The binder covered a mixed surface on the McjB C-terminal domain-containing protein from Pseudomonadota, named for its link to microcin J25 processing. The site consisted of a patch of strands and neighboring loops, which the binder met mainly with helix 4, the loop before it and helix 1. All structures were modelled, and every verdict on binding is a prediction from them, not a measurement.

Target sequence: MIDRAVIEKIAIACRRGLSSLYGTRGSAFADFPRGACGPASEIVGRLLKEQLHYDGVYVCGCEHPGLPADQSHAWFEVADVLIDITYDQFDGIGLSGWTFARDSGWHGQFTSIERRDGFCIPSGWPCYPYDGYQAALDSLSVT

Starting binder: QNLFSFLTEEEAEFLLEILGYDYSPENIDKIIEIFRKYGDNEKELLKELKKYFPDVFTDQIDSAIYYAKRHFQ

Predicted starting complex, target first:
Amino acid sequence: MIDRAVIEKIAIACRRGLSSLYGTRGSAFADFPRGACGPASEIVGRLLKEQLHYDGVYVCGCEHPGLPADQSHAWFEVADVLIDITYDQFDGIGLSGWTFARDSGWHGQFTSIERRDGFCIPSGWPCYPYDGYQAALDSLSVT
Amino acid sequence: QNLFSFLTEEEAEFLLEILGYDYSPENIDKIIEIFRKYGDNEKELLKELKKYFPDVFTDQIDSAIYYAKRHFQ
Repeated sequence: MIDRAVIEKIAIACRRGLSSLYGTRGSAFADFPRGACGPASEIVGRLLKEQLHYDGVYVCGCEHPGLPADQSHAWFEVADVLIDITYDQFDGIGLSGWTFARDSGWHGQFTSIERRDGFCIPSGWPCYPYDGYQAALDSLSVT
Repeated sequence: QNLFSFLTEEEAEFLLEILGYDYSPENIDKIIEIFRKYGDNEKELLKELKKYFPDVFTDQIDSAIYYAKRHFQ
């Protein structure tokens, strides 16, 4: 029922759009991808909901053996597809692309997991998700 | 004295946006109080933020601290 190729197209558009905000003063994406795993995952989830009507899960992982002990990471999941457009903030993990099987080897190593069904970006936040959401949406329109 | 001793209301609003909470005066005052008091100890800061904003995930708190350290004066 879900279309992984279209999910990947949206993930690529999100990555390109958010990358364009690098260096933007006052943006949560000023240092993209660093520090942006949460807001990027929310925007991915929002676009998947709005464009495809796919419901998904926001995931926060902690305690990965290959990362510093206090390093957290976030991504989005829809059915058996994991979407992570910010893992490259970490050195040397050997992943490529932005969509993965849900039981991806690297993501499966997080030993502490927080999950939230139906997490969506609240409308009305003046700058944080709006600039990134708009940039990702604009990128999708060109693609 | 810590990095956040002079946190402004506008900066507190930005932190609340990262954490997914509204900009009520109560939330603004609480964010300012917590960051000013615990901002030198990220472990205690995480603990206190989760206590008052219990729906916040760990990565959201980490993002808020990261942005505050990099972008707030």

Every mutation was made in the binder and compared with the incumbent, the best design up to that point.

## Trial 1: p.Asp59Glu

Asp59, in helix 4, hydrogen-bonded to target Tyr58 and packed against it, Cys60 and Ala74. Lengthening it to glutamate was predicted to weaken binding. No reliable pose emerged; perhaps the extra methylene carried the carboxylate past its partner.

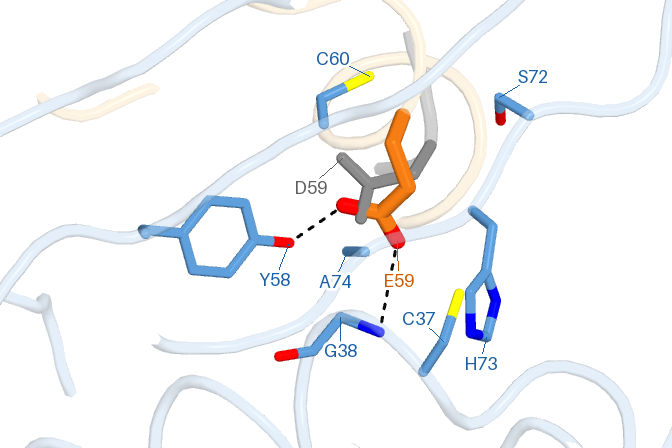
p.Asp59Glu near target Tyr58, Cys60 and Ala74, with the old side chain gray, the new one orange and target residues blue. Each close-up shows one of several predicted models, with close polar atoms joined by dashes; some don't hold up in repeat predictions, and the text doesn't count them.

## Trial 2: p.Tyr67Arg

Tyr67, in helix 4, lay against target Ala28 and Gly35 and hydrogen-bonded to the Ala28 backbone. Arginine scored below the incumbent. Only the Ala28 packing survived, suggesting that a flat ring suits these small loop residues better than a flexible, charged chain.

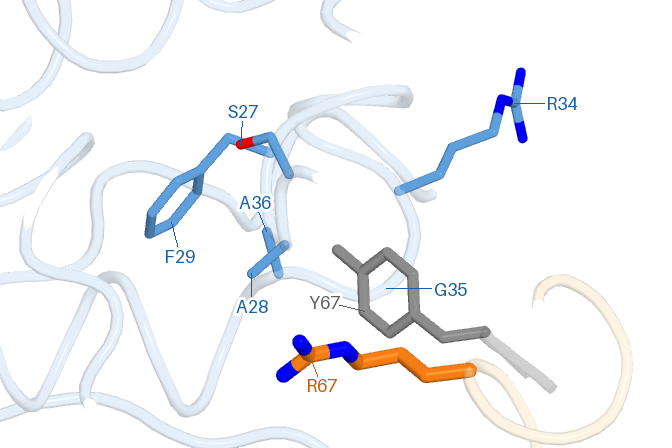
p.Tyr67Arg beside target Ala28 and Gly35.

## Trial 3: p.Phe57Asn

From the loop before helix 4, Phe57 packed against target Tyr58, Cys60, Glu114, Arg115 and Arg116. Asparagine was computed to be highly unfavorable. The binder could not be placed with confidence, probably because a small amide cannot replace the ring's nonpolar cover over these strands.

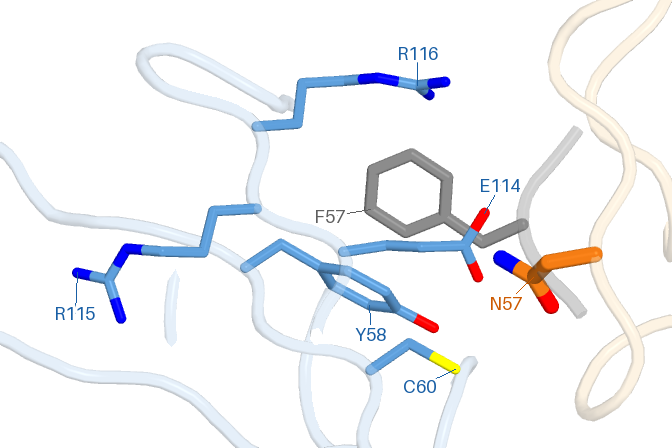
p.Phe57Asn overlaid on the incumbent's pose, with target Tyr58, Cys60 and Glu114 to Arg116.

## Trial 4: p.Glu17Gln and p.Tyr66Arg

Glu17, in helix 1, hydrogen-bonded to the target Cys127 backbone and touched Tyr128 and Pro129. Tyr66, in helix 4, rested on target Asp31, Arg34 and Gly35. Together, the mutations were expected to reduce affinity sharply, and the pose became uncertain. Arginine might be repelled by target Arg34, but neither mutation was tested alone.

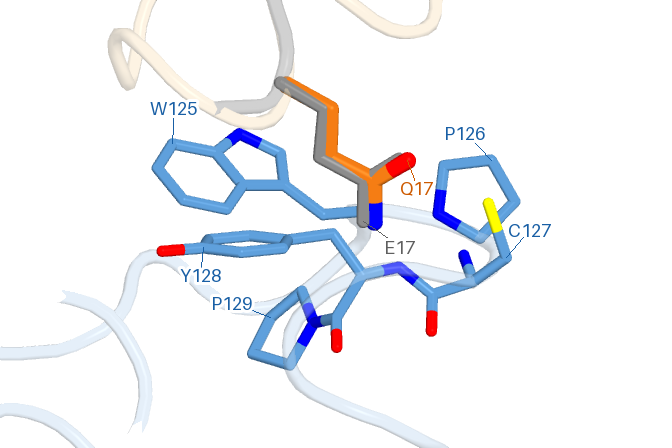
p.Glu17Gln overlaid on the incumbent's pose, near target Cys127, Tyr128 and Pro129.

## Trial 5: p.Asp62Thr

Asp62, in helix 4, formed a hydrogen bond with target Ser72. The threonine variant scored below the incumbent. Thr62 only grazed Ser72, and binder Asp55 lost its backbone hydrogen bond to target Arg116. Threonine probably lacked the reach and accepting strength of a carboxylate.

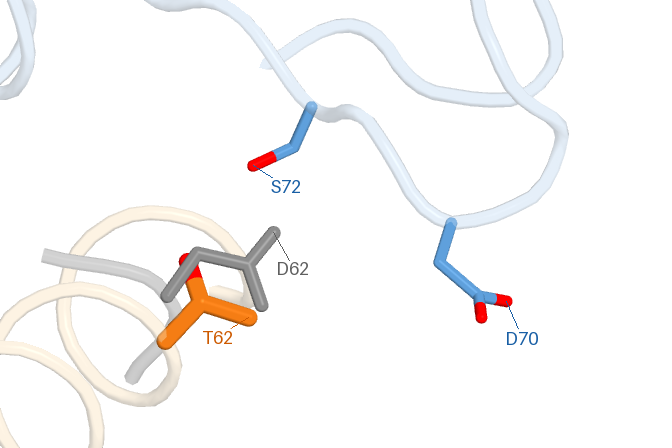
p.Asp62Thr near target Asp70 and Ser72.

## Trial 6: p.Gly20Tyr

Gly20, in a binder loop, had no lasting contact with the target. Tyrosine there was predicted to weaken binding, and no dependable pose was found. The contacts offered no explanation, though loop glycines often adopt backbone angles that other residues tolerate poorly.

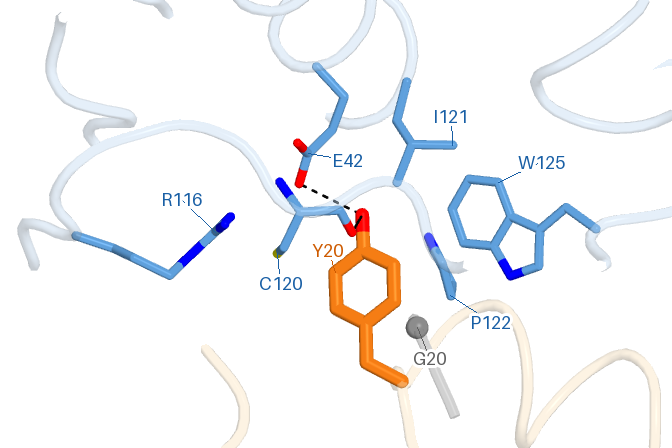
p.Gly20Tyr with target Glu42, Arg116, Pro122 and Trp125.

## Trial 7: p.Phe57Glu

This mutation put an acid in place of the ring covering target Tyr58, Cys60 and Glu114 to Arg116. It scored far below the incumbent, with no trustworthy pose. Despite the nearby arginines, burying a charge beside target Glu114 was probably costly.

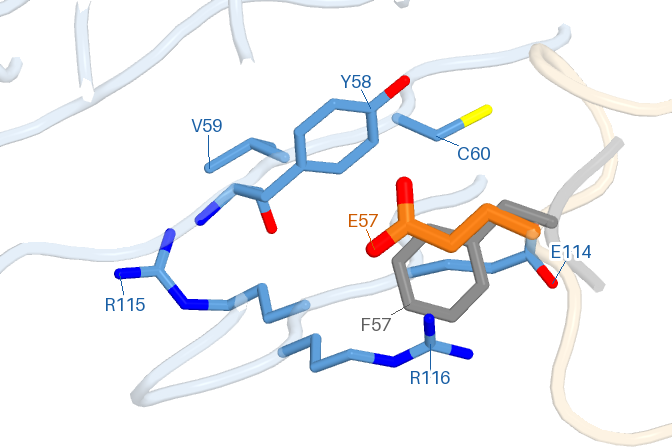
p.Phe57Glu overlaid on the incumbent's pose, with target Tyr58, Cys60 and Glu114 to Arg116.

## Trial 8: p.Asp59Gln

A longer, neutral amide replaced the aspartate nestled against target Tyr58, Cys60 and Ala74. This was computed to be unfavorable. The placement was unresolved, as with glutamate, pointing to length as a likely shared problem.

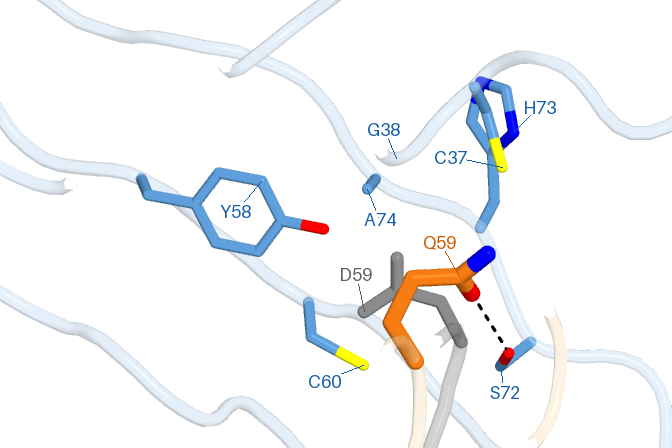
p.Asp59Gln near target Tyr58, Cys60 and Ala74.

## Trial 9: p.Ile18Tyr

Ile18, in helix 1, leaned on target Tyr128. Tyrosine was predicted to strengthen binding and was carried forward. Tyr18 packed on target Ala28 instead, so its longer side chain may have helped by reaching another loop.

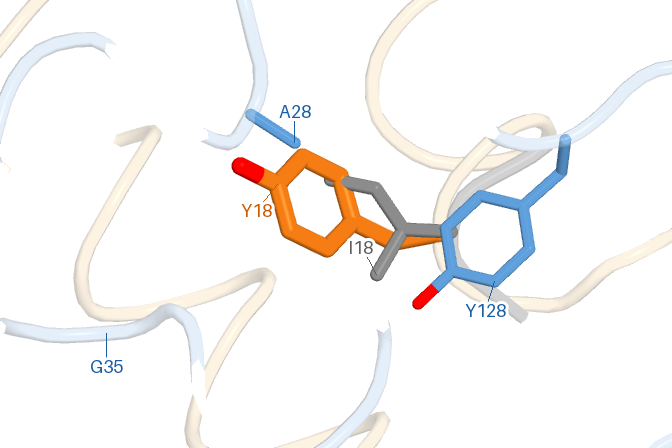
p.Ile18Tyr with target Ala28, Gly35 and Tyr128.

## Trial 10: p.Phe14Tyr

In the new incumbent, Phe14 of helix 1 merely brushed target Gly26. Adding a hydroxyl was expected to enhance affinity, and the mutation was kept.

Tyr14 packed on target Tyr128. Binder Tyr66 gained a hydrogen bond to target Asp31, Arg70 packed on that same aspartate, and His71 met target Gly26. Meanwhile, binder Tyr18, Phe57 and Ser63 lost contacts with target Ala28, Cys120 and Gly35, respectively. The benefit may have come from the whole interface resettling.

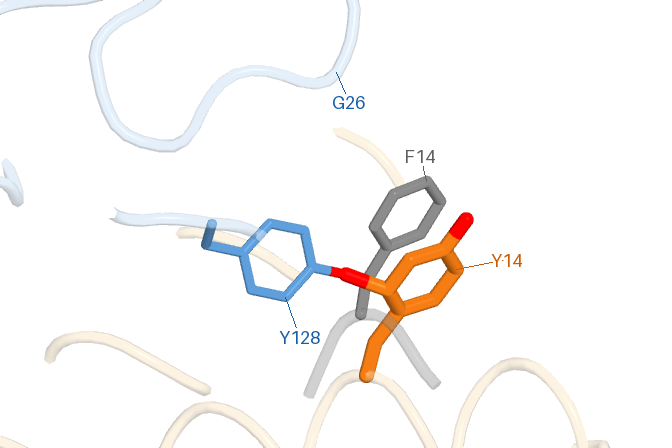
p.Phe14Tyr with target Gly26 and Tyr128.

## Trial 11: p.Asp59Asn

Asp59, still hydrogen-bonded to target Tyr58, was exchanged for a neutral residue of similar size. The variant scored far below the incumbent. Asn59 kept the same contacts, and the only loss was binder Arg70 packing on target Asp31, which hardly explained so large a drop.

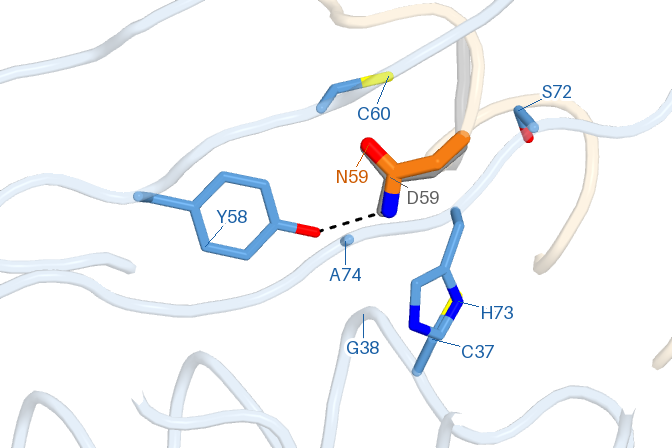
p.Asp59Asn near target Tyr58, Cys60 and Ala74.

## Trial 12: p.Tyr14His

Tyr14 had been resting against target Tyr128. Histidine was expected to reduce affinity. It held no consistent target contact, presumably because its smaller ring could not span the gap.

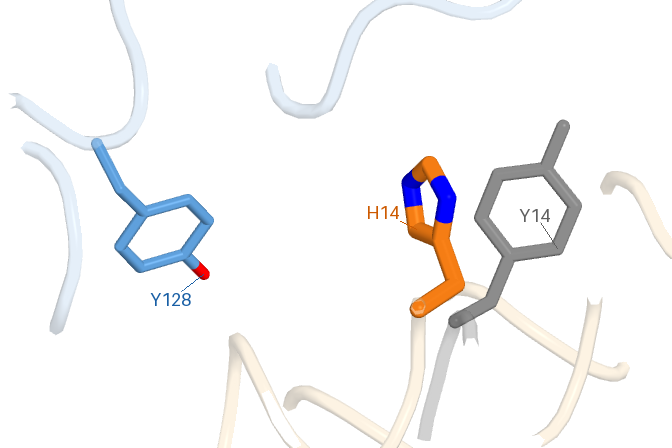
p.Tyr14His near target Tyr128.

## Trial 13: p.Phe57Asp

Aspartate replaced the phenylalanine lying across target Tyr58, Cys60 and Glu114 to Arg116. A large weakening of binding was predicted, and the model settled on no clear pose. Like asparagine and glutamate, it probably supplied too little nonpolar surface.

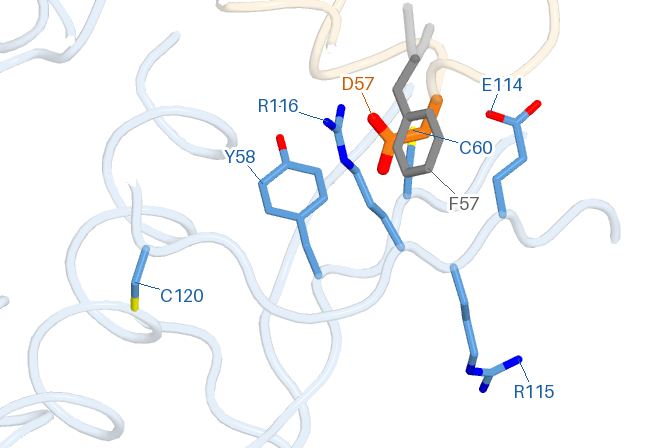
p.Phe57Asp with target Tyr58, Cys60 and Glu114 to Arg116.

## Trial 14: p.Thr58Glu and p.Asp59Leu

Thr58, in helix 4, touched target Cys62 and hydrogen-bonded to Glu114 through both backbone and side chain, while Asp59 bonded to target Tyr58. The double mutation was computed to be strongly unfavorable and left the pose in doubt. Glutamate could repel target Glu114, and leucine's side chain cannot hydrogen-bond, but their effects could not be separated.

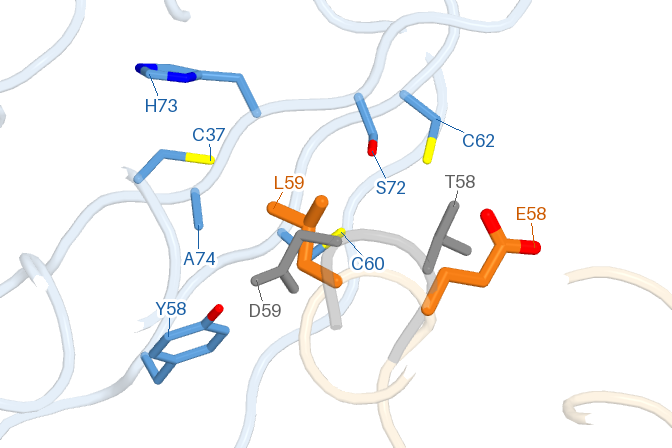
p.Thr58Glu and p.Asp59Leu near target Tyr58, Cys60 and Cys62.

## Trial 15: p.Phe57Leu and p.Asp59Asn

Phe57 covered the target strands, while Asp59 engaged target Tyr58, Cys60 and Ala74. The pair of mutations scored above the incumbent, and both were carried forward.

Leu57 retained the ring's packing partners. Asn59 still bonded to target Tyr58 but no longer packed on it, adding a hydrogen bond to Ser72 and contact with His73. Binder Gln60 traded packing on target Cys120 for a hydrogen bond to Arg116. Binder Asp55 lost its bond to that arginine, and Tyr66 its packing on target Asp31.

Asparagine alone had fared badly in the same incumbent, so leucine made the difference in its presence, perhaps by letting the segment seat differently. Leucine was never tested alone.

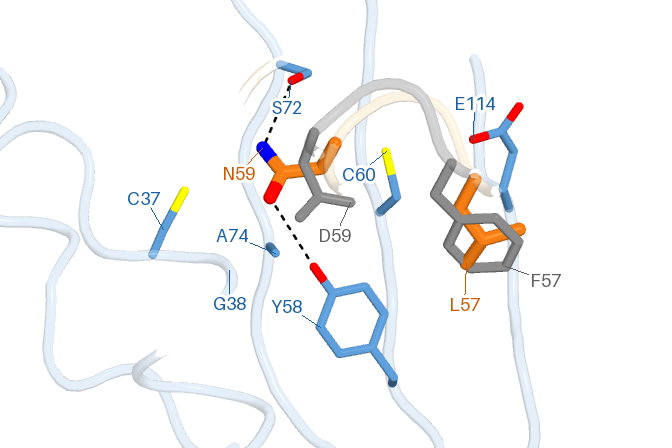
p.Phe57Leu and p.Asp59Asn with target Tyr58, Cys60, Ser72, Ala74 and Glu114.

## Trial 16: p.Gln60Ala

Gln60, in helix 4, now hydrogen-bonded to target Arg116. Trimming it to alanine was predicted to weaken binding. Ala60 just skimmed target Cys120. Binder Asp55 regained its backbone bond to Arg116, but Leu57 lost target Cys60, Glu114 and Arg115, suggesting that glutamine had helped hold the leucine in place.

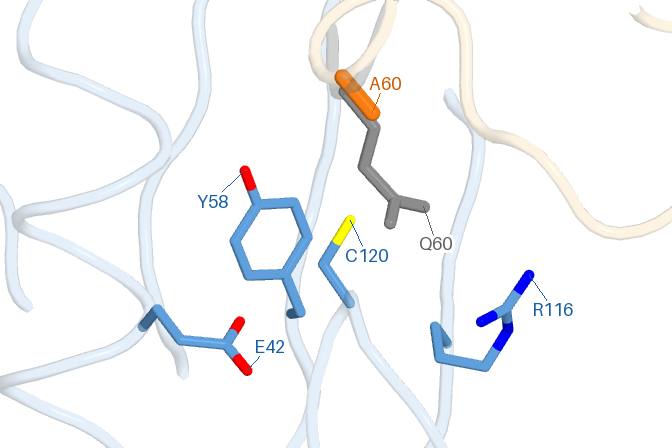
p.Gln60Ala near target Tyr58, Arg116 and Cys120.

## Trial 17: p.Arg36Lys

Arg36, in helix 2, made no persistent target contact. Lysine scored about level with the incumbent and was not adopted. It also stayed clear of the target, as fits a conservative swap away from the interface.

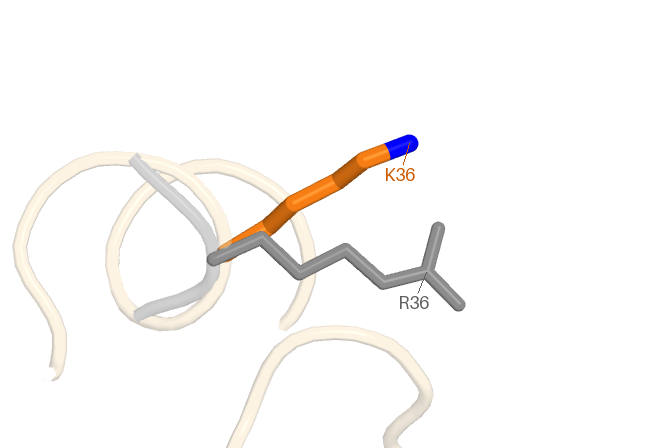
p.Arg36Lys, with no target residue close enough to draw.

## What the predictions favored

The best design came from trial 15 and carried p.Phe14Tyr, p.Ile18Tyr, p.Phe57Leu and p.Asp59Asn. It scored far above the start and had a confidently modelled interface.

Final binder: QNLFSFLTEEEAEYLLEYLGYDYSPENIDKIIEIFRKYGDNEKELLKELKKYFPDVLTNQIDSAIYYAKRHFQ

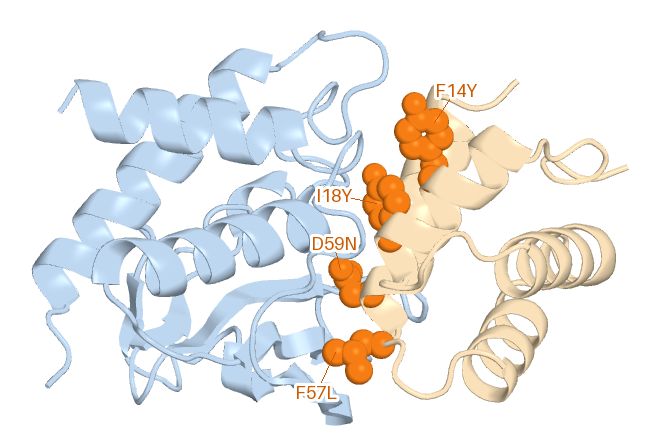
The final complex, with the target pale blue, the binder pale orange and side chains differing from the start as orange spheres.

On the target's strands, the predictions favored a hydrophobic side chain at binder position 57 and a short hydrogen-bonding one at 59: phenylalanine with aspartate or, better, leucine with asparagine. Around them, binder Thr58 and Lys50 engaged target Glu114, Gln60 reached target Arg116, and Asp62 bonded to target Ser72.

On the loops, they favored tyrosines at binder positions 14, 18 and 67. In the final model, these lay against target Cys127, Tyr128 and the Gly26–Ala28 stretch, respectively. Binder Glu17 bonded to the target Tyr128 backbone, while Tyr66 and Arg70 held target Asp31.

The predictions argued against polar or acidic residues at binder position 57, longer side chains at 59, and Asn59 alongside Phe57. They also disfavored histidine at 14, tyrosine at 20, alanine at 60, threonine at 62 and arginine at 67.